Designing a minibinder for a Shewanella DUF2913 family protein

Target sequence: MKSLVDNSLLHLYFTVVETPRIVPVHKRNEILVRYLKPKLKDNHYRQIKRELRNMLSIGRNAKRDLEAKLVELRKLHQRLEESLTDAQKLFDLLEILRCEQGLESRFINENERRVPGFIYMLQEHGFNQAGEQVSPVSLFLESDKVYGLVEAIELTGLFGAELQQLNQDKLQGHILLHPINA

Starting binder: NDEEERKKIEKRLRRTIKRIRKEVEGMDNDDEEVKILENQIEDLEKILEILIGSKDSEELFDRLEKFFKKRARR

Here is the predicted structure of the unmutated complex.
């Protein structure tokens, strides 16, 4: 998908540069449609036929701008590739745990009792201002899921995980998140 | 793959530059169209340098966007 978006934009740019005149949006749409249409019959792209049909639908509509859509997709893919700070990895991890394990996260508040089934974190973070992890991050929880959570975290590839302490009688765990590396 | 695609584009650009240069050789130096074609060669050579000289996709598209922005102001 990313490769097709990039190559479509390159095709457009190199076609447009061959003419000294301004190429209007509807002509740019036509250039892109001619490039994309044969891809529907190409086995290399069979997994993205729905996306291809959507792009063609946009480019065949005189009131829409297929180039603008492709630029939007390219920038989205670029942001996803750049989402690599350790602080952003923590945010991604917490979202995965919420969606897959049902474990929501909260900051520790001394004035409130902790609720079983929630992951609690200190408000002080182990990250510098660049978002790089400089010390382990503590996760505290009371849940029967504590036993499998270290493995689940490590399977994400976002952090190393270590069970620092476990109270089996109350199913209370303290998990450390370690940076995987630079 | 992306490397094969870039090589196809490079080959196309070099053929287009060669064709336009040959066309200009057959023209009178005073012809106004010669200047348009020479500007077009200049644009194509810049685009070729951007294609070959960019280290990655991010740099490539950044330089292409800046090039077309500059060209639109002419």

All structures here, and all verdicts on whether a mutation helps binding, come from computation rather than measurement.

1. What do the binder mutations E5Q and F67H do? In helix 1, E5 touches target N7 and hydrogen-bonds to Y35; in helix 3, F67 rests on target V17. The pair is predicted to be deleterious. Q5 hydrogen-bonds to N7 but leaves Y35, and H67 makes no lasting contact. Either loss could matter, and the baseline, the best design so far, stays unchanged.

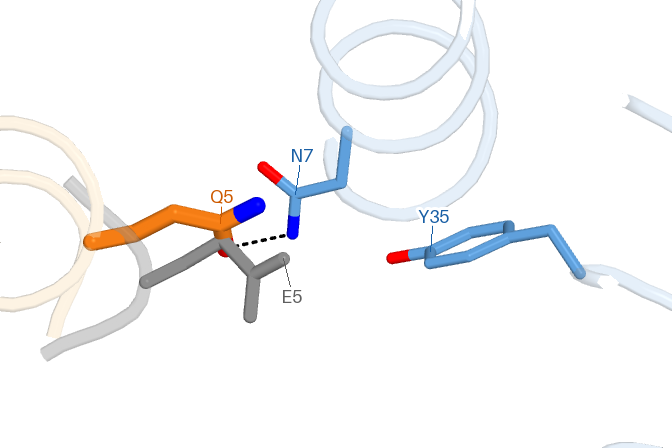
E5Q with target N7 and Y35, the old side chain in gray, the new in orange and target residues in blue. The close-ups each come from a single predicted structure, whose polar contacts are dashed; the description keeps to bonds found in a majority of the models.

2. How does L64M fare in helix 3, where the leucine lies against target Y13? It is predicted to be neutral and is not kept. Methionine also reaches target F14, but contacts fade elsewhere, including to V17, perhaps cancelling the gain.

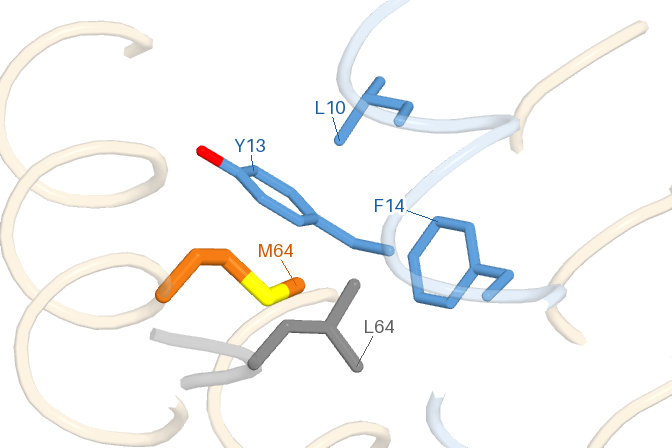
L64M beside target L10, Y13 and F14.

3. What happens with E65M, at a helix 3 glutamate that forms a salt bridge with target R74? The prediction is strongly deleterious, so the baseline stands. M65 packs against target Y13 and V71, but this apparently cannot replace the charge pairing.

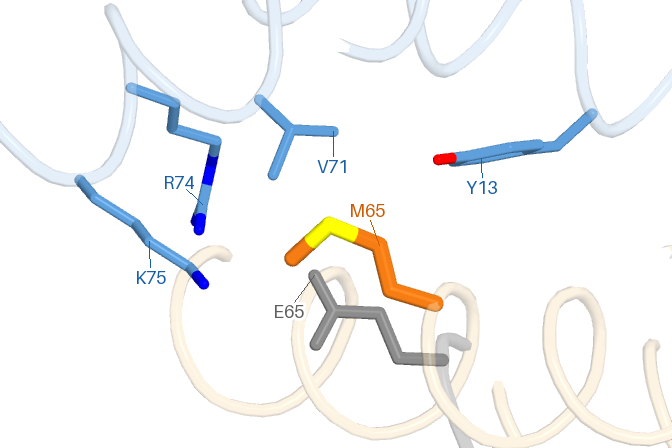
E65M with target Y13, V71, R74 and K75.

4. And F68M, which replaces a helix 3 ring lying on target Y13 and V17? This mutation is predicted to be beneficial and enters the baseline. Methionine keeps both partners and adds target V16, suggesting that a flexible chain fits this nonpolar patch better than a rigid ring.

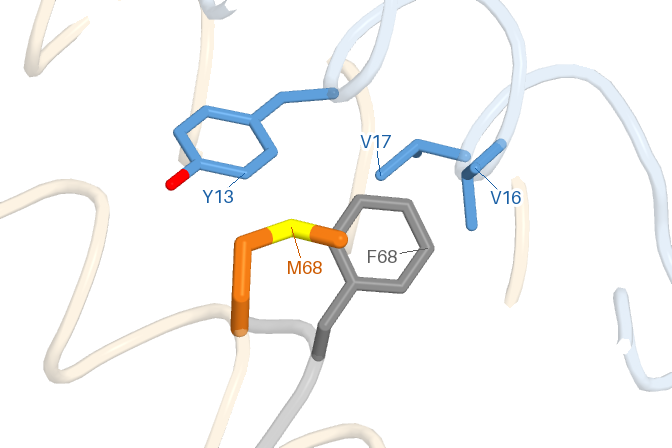
F68M against target Y13, V16 and V17.

5. What comes of I9L and T16S in helix 1? I9 contacts target L10 and F14, while T16 hydrogen-bonds to target E18. Together they are predicted to be beneficial, and both are carried forward. The new residues keep the same partners, so contacts do not explain the gain. Removing beta-branched side chains may favor the helix, though neither mutation is tested alone.

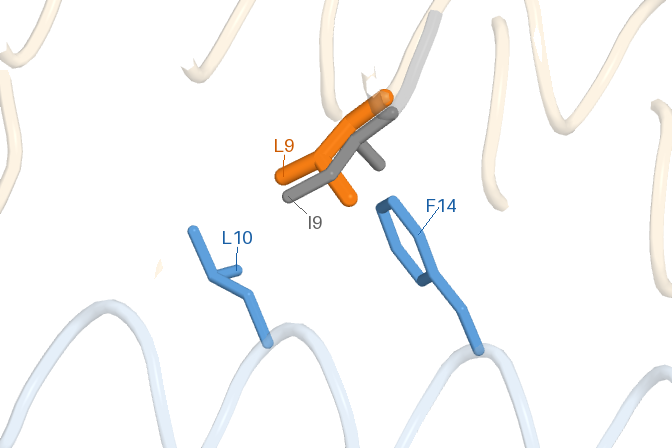
I9L next to target L10 and F14.

6. Does D30E matter, at a binder loop position with no stable target contact? The predicted effect is neutral, and D30 stays. Glutamate keeps the charge and likewise stays clear of the target.

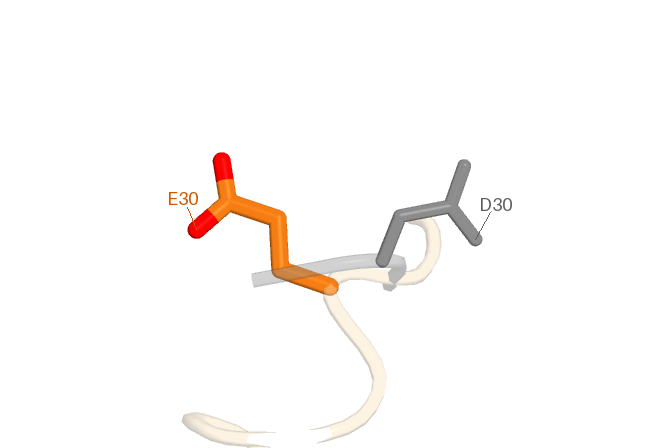
D30E, with no target residue near enough to draw.

7. What about E58Q in helix 3, where the glutamate hydrogen-bonds to target Q78? This too is predicted to be neutral and is set aside. Q58 still touches Q78 and hydrogen-bonds to target E82, so one polar interaction seems to substitute for another.

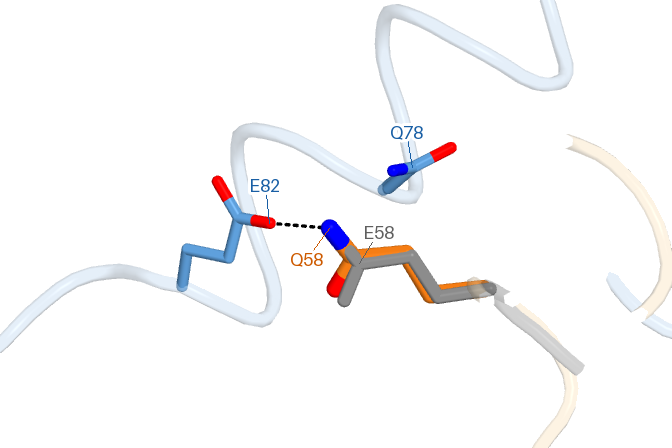
E58Q near target Q78 and E82.

8. How do Q40V, D43P, E65N and R71V act together? In helix 2, Q40 hydrogen-bonds to the backbone of target E18 and D43 grazes V17; in helix 3, E65 pairs with target R74 and R71 rests on V17. The variant is predicted to be highly deleterious and is dropped. V40 packs against target E18 and P20, P43 still grazes V17, N65 hydrogen-bonds to Y13, and V71 loses contact. The lost salt bridge recalls variant 3, but the missing backbone bond or a proline within a helix could also contribute.

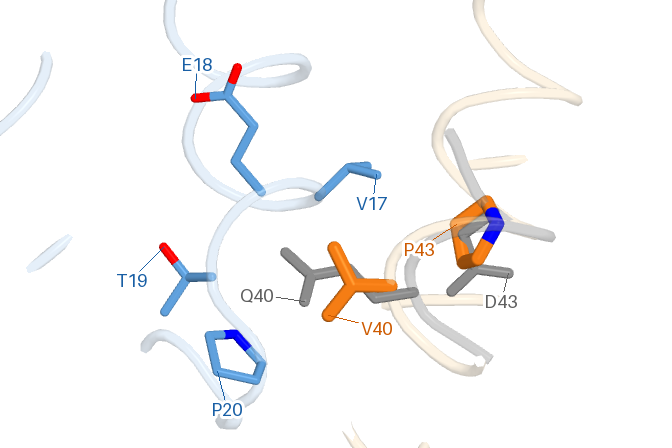
Q40V and D43P with target V17, E18, T19 and P20.

9. What follows from L9A and L44N? Binder L9 sits on target L10 and F14, and L44, in helix 2, on V17 and E18. A strongly deleterious effect is predicted, so both leucines stay. A9 reaches only F14, and N44 trades packing for a hydrogen bond to the V17 backbone. Reduced nonpolar coverage is the likely cost.

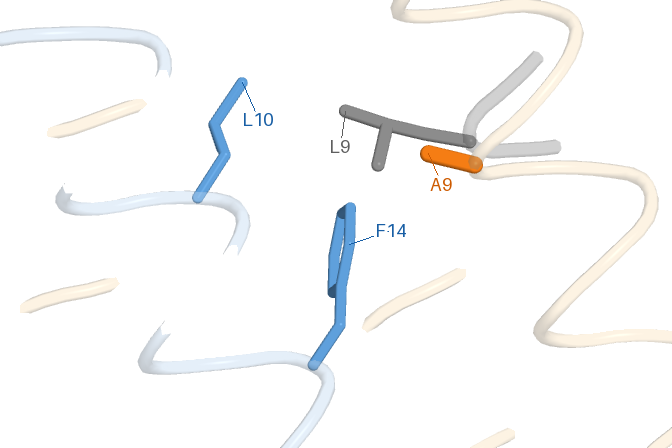
L9A beside target L10 and F14.

10. Where do L9F, R12N, F61W and F67Y lead? In helix 1, L9 contacts target L10 and F14, and R12 bonds to H11, T15 and E18. In helix 3, F61 touches target D6, L9, L10, Y13 and R74, while F67 skims V17. The set is predicted to be deleterious and is discarded. F9 shifts from F14 toward N7 and H11, N12 touches only F14, W61 loses Y13, and Y67 makes no lasting contact. Bulkier rings may fit poorly, or the lost E18 pairing may matter.

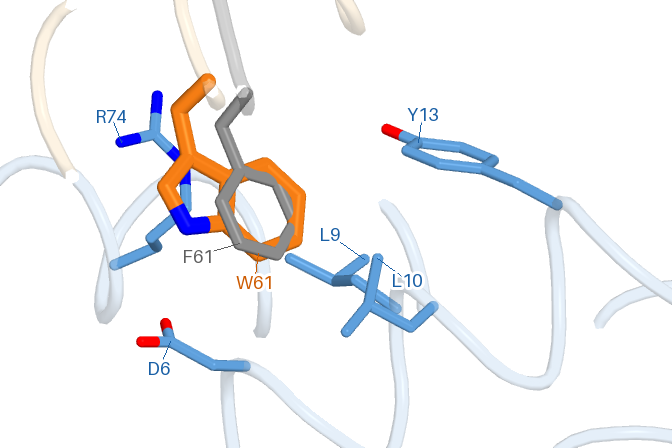
F61W among target D6, L9, L10, Y13 and R74.

11. What is the effect of R6K, R12L, L60R and M68I? R6 (helix 1) and L60 (helix 3) brush target L10, R12 bonds to H11, T15 and E18, and M68 covers Y13, V16 and V17. This combination is predicted to be severely deleterious, leaving the baseline intact. K6 and R60 lose touch with the target, L12 contacts only F14, and I68 keeps only Y13. Lost polar bonds and thinner packing probably share the blame.

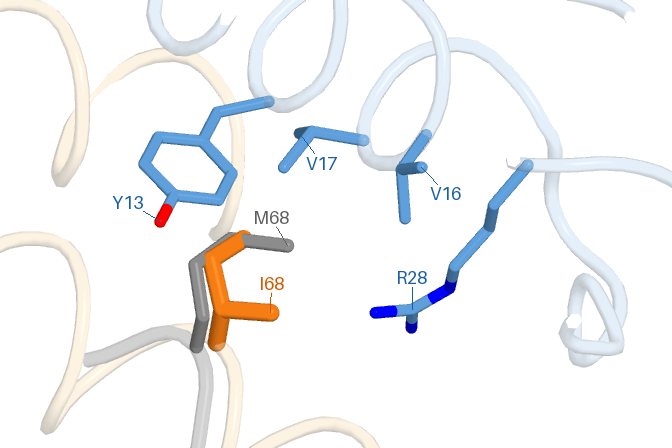
M68I with target Y13, V16, V17 and R28.

12. How does the binder respond to E5L, L44M, L60F and F61L? E5 grazes target N7, L44 lies on V17 and E18, L60 brushes L10, and F61 touches D6, L9, L10, Y13 and R74. The variant is predicted to be beneficial and becomes the baseline. F60 now packs against target L10 and F14, M44 and L61 keep their predecessors' partners, and L5 only skims N7 and L10. Fuller coverage of L10 and F14 may explain the gain, but no mutation is isolated.

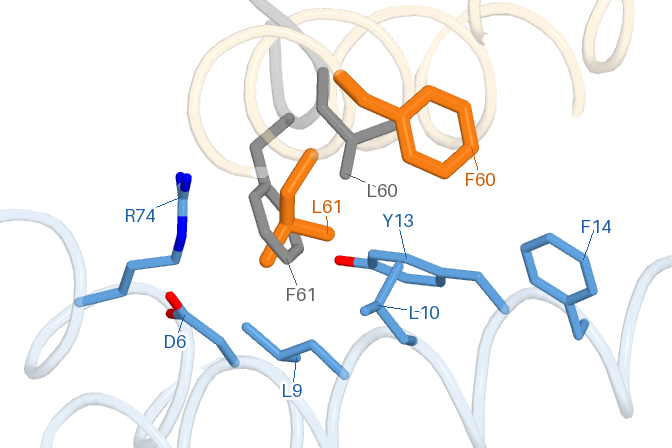
F61L and L60F with target D6, L9, L10, Y13, F14 and R74.

13. What do L13F and E65S bring? L13, in helix 1, contacts target F14; E65 now touches target V71 and pairs with K75. The outcome is predicted to be strongly deleterious, and neither is kept. F13 retains F14, whereas S65 merely grazes Y13. Losing the acid again looks costly, although the larger residue at 13 may contribute.

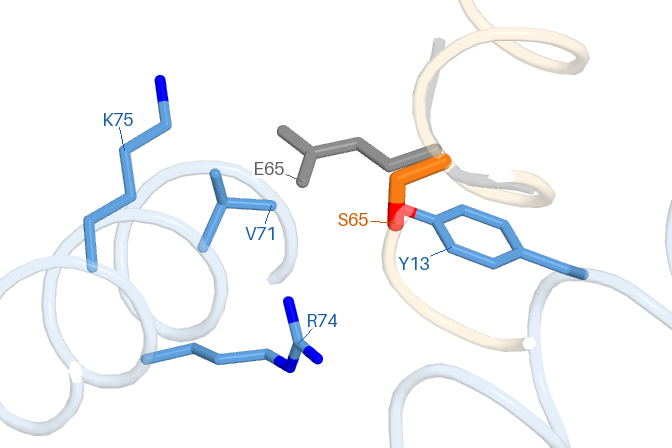
E65S near target Y13, V71, R74 and K75.

14. What does M44K do, given that this methionine lies on target V17 and E18? It is predicted to be deleterious, so M44 remains. Lysine keeps V17 and forms a salt bridge with E18, but binder R12 and S16 lose their bonds to that glutamate. The new charge may compete for an already satisfied partner.

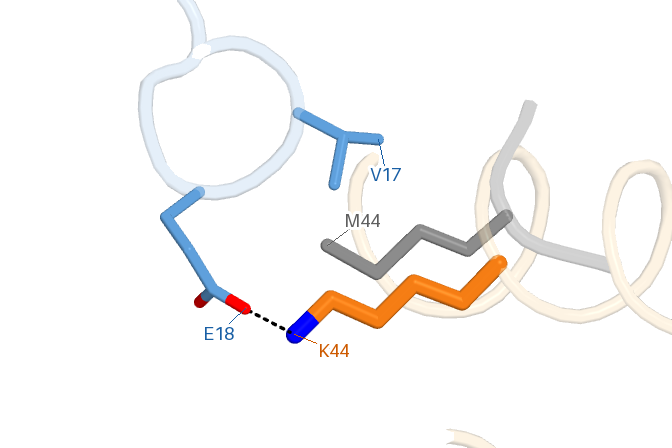
M44K with target V17 and E18.

15. How do L9M, S16R, I47F and L61M combine? Binder L9 contacts target L10 and F14, S16 hydrogen-bonds to E18, I47 (helix 2) rests on V17, and L61 touches target D6, L9, L10, Y13 and R74. The prediction is deleterious, and the baseline holds. M9 keeps its partners and F47 adds Y13 and F14, but R16 hardly reaches E18 and M61 retains only D6 and L10. These losses plausibly outweigh the added packing.

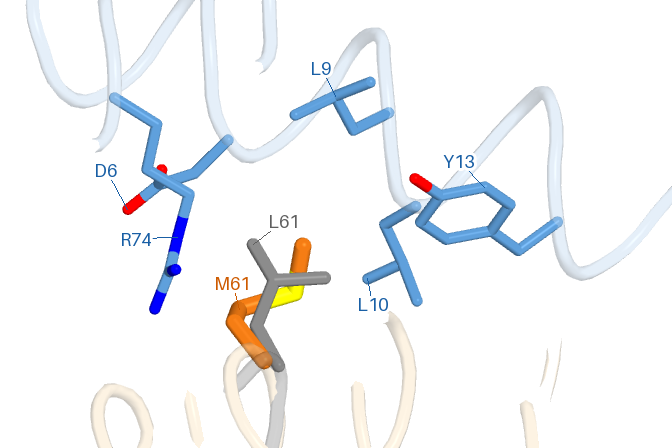
L61M beside target D6, L9, L10, Y13 and R74.

The best design overall is variant 12, carrying E5L, I9L, T16S, L44M, L60F, F61L and F68M. It is predicted to bind far better than the starting binder, with a confidently modelled interface.

Final binder: NDEELRKKLEKRLRRSIKRIRKEVEGMDNDDEEVKILENQIEDMEKILEILIGSKDSEEFLDRLEKFMKKRARR

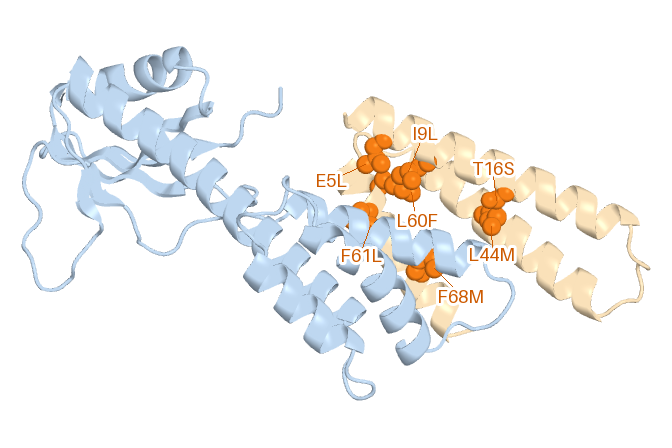
The final complex, with the target in pale blue, the binder in pale orange and the mutated side chains as orange spheres.

The predictions favor nonpolar coverage of the target helix bearing L10, Y13, F14, V16 and V17. On the binder, that means leucine at 9, 13 and 61, phenylalanine at 60, leucine or methionine at 64, isoleucine at 47, and methionine at 44 and 68. Of these, only M68 shows a predicted benefit on its own.

Around that patch, the predictions favor binder R12 and S16 facing target E18, Q40 bonding to the target backbone, and above all E65 near target R74 and K75. Every variant replacing E65 is predicted to be strongly deleterious, whereas binder positions 30 and 58 tolerate conservative changes. The calculations argue against removing that acid or placing lysine at 44 and, less certainly because the mutations come in groups, against alanine at 9, asparagine at 44, arginine at 60 or the loss of R12.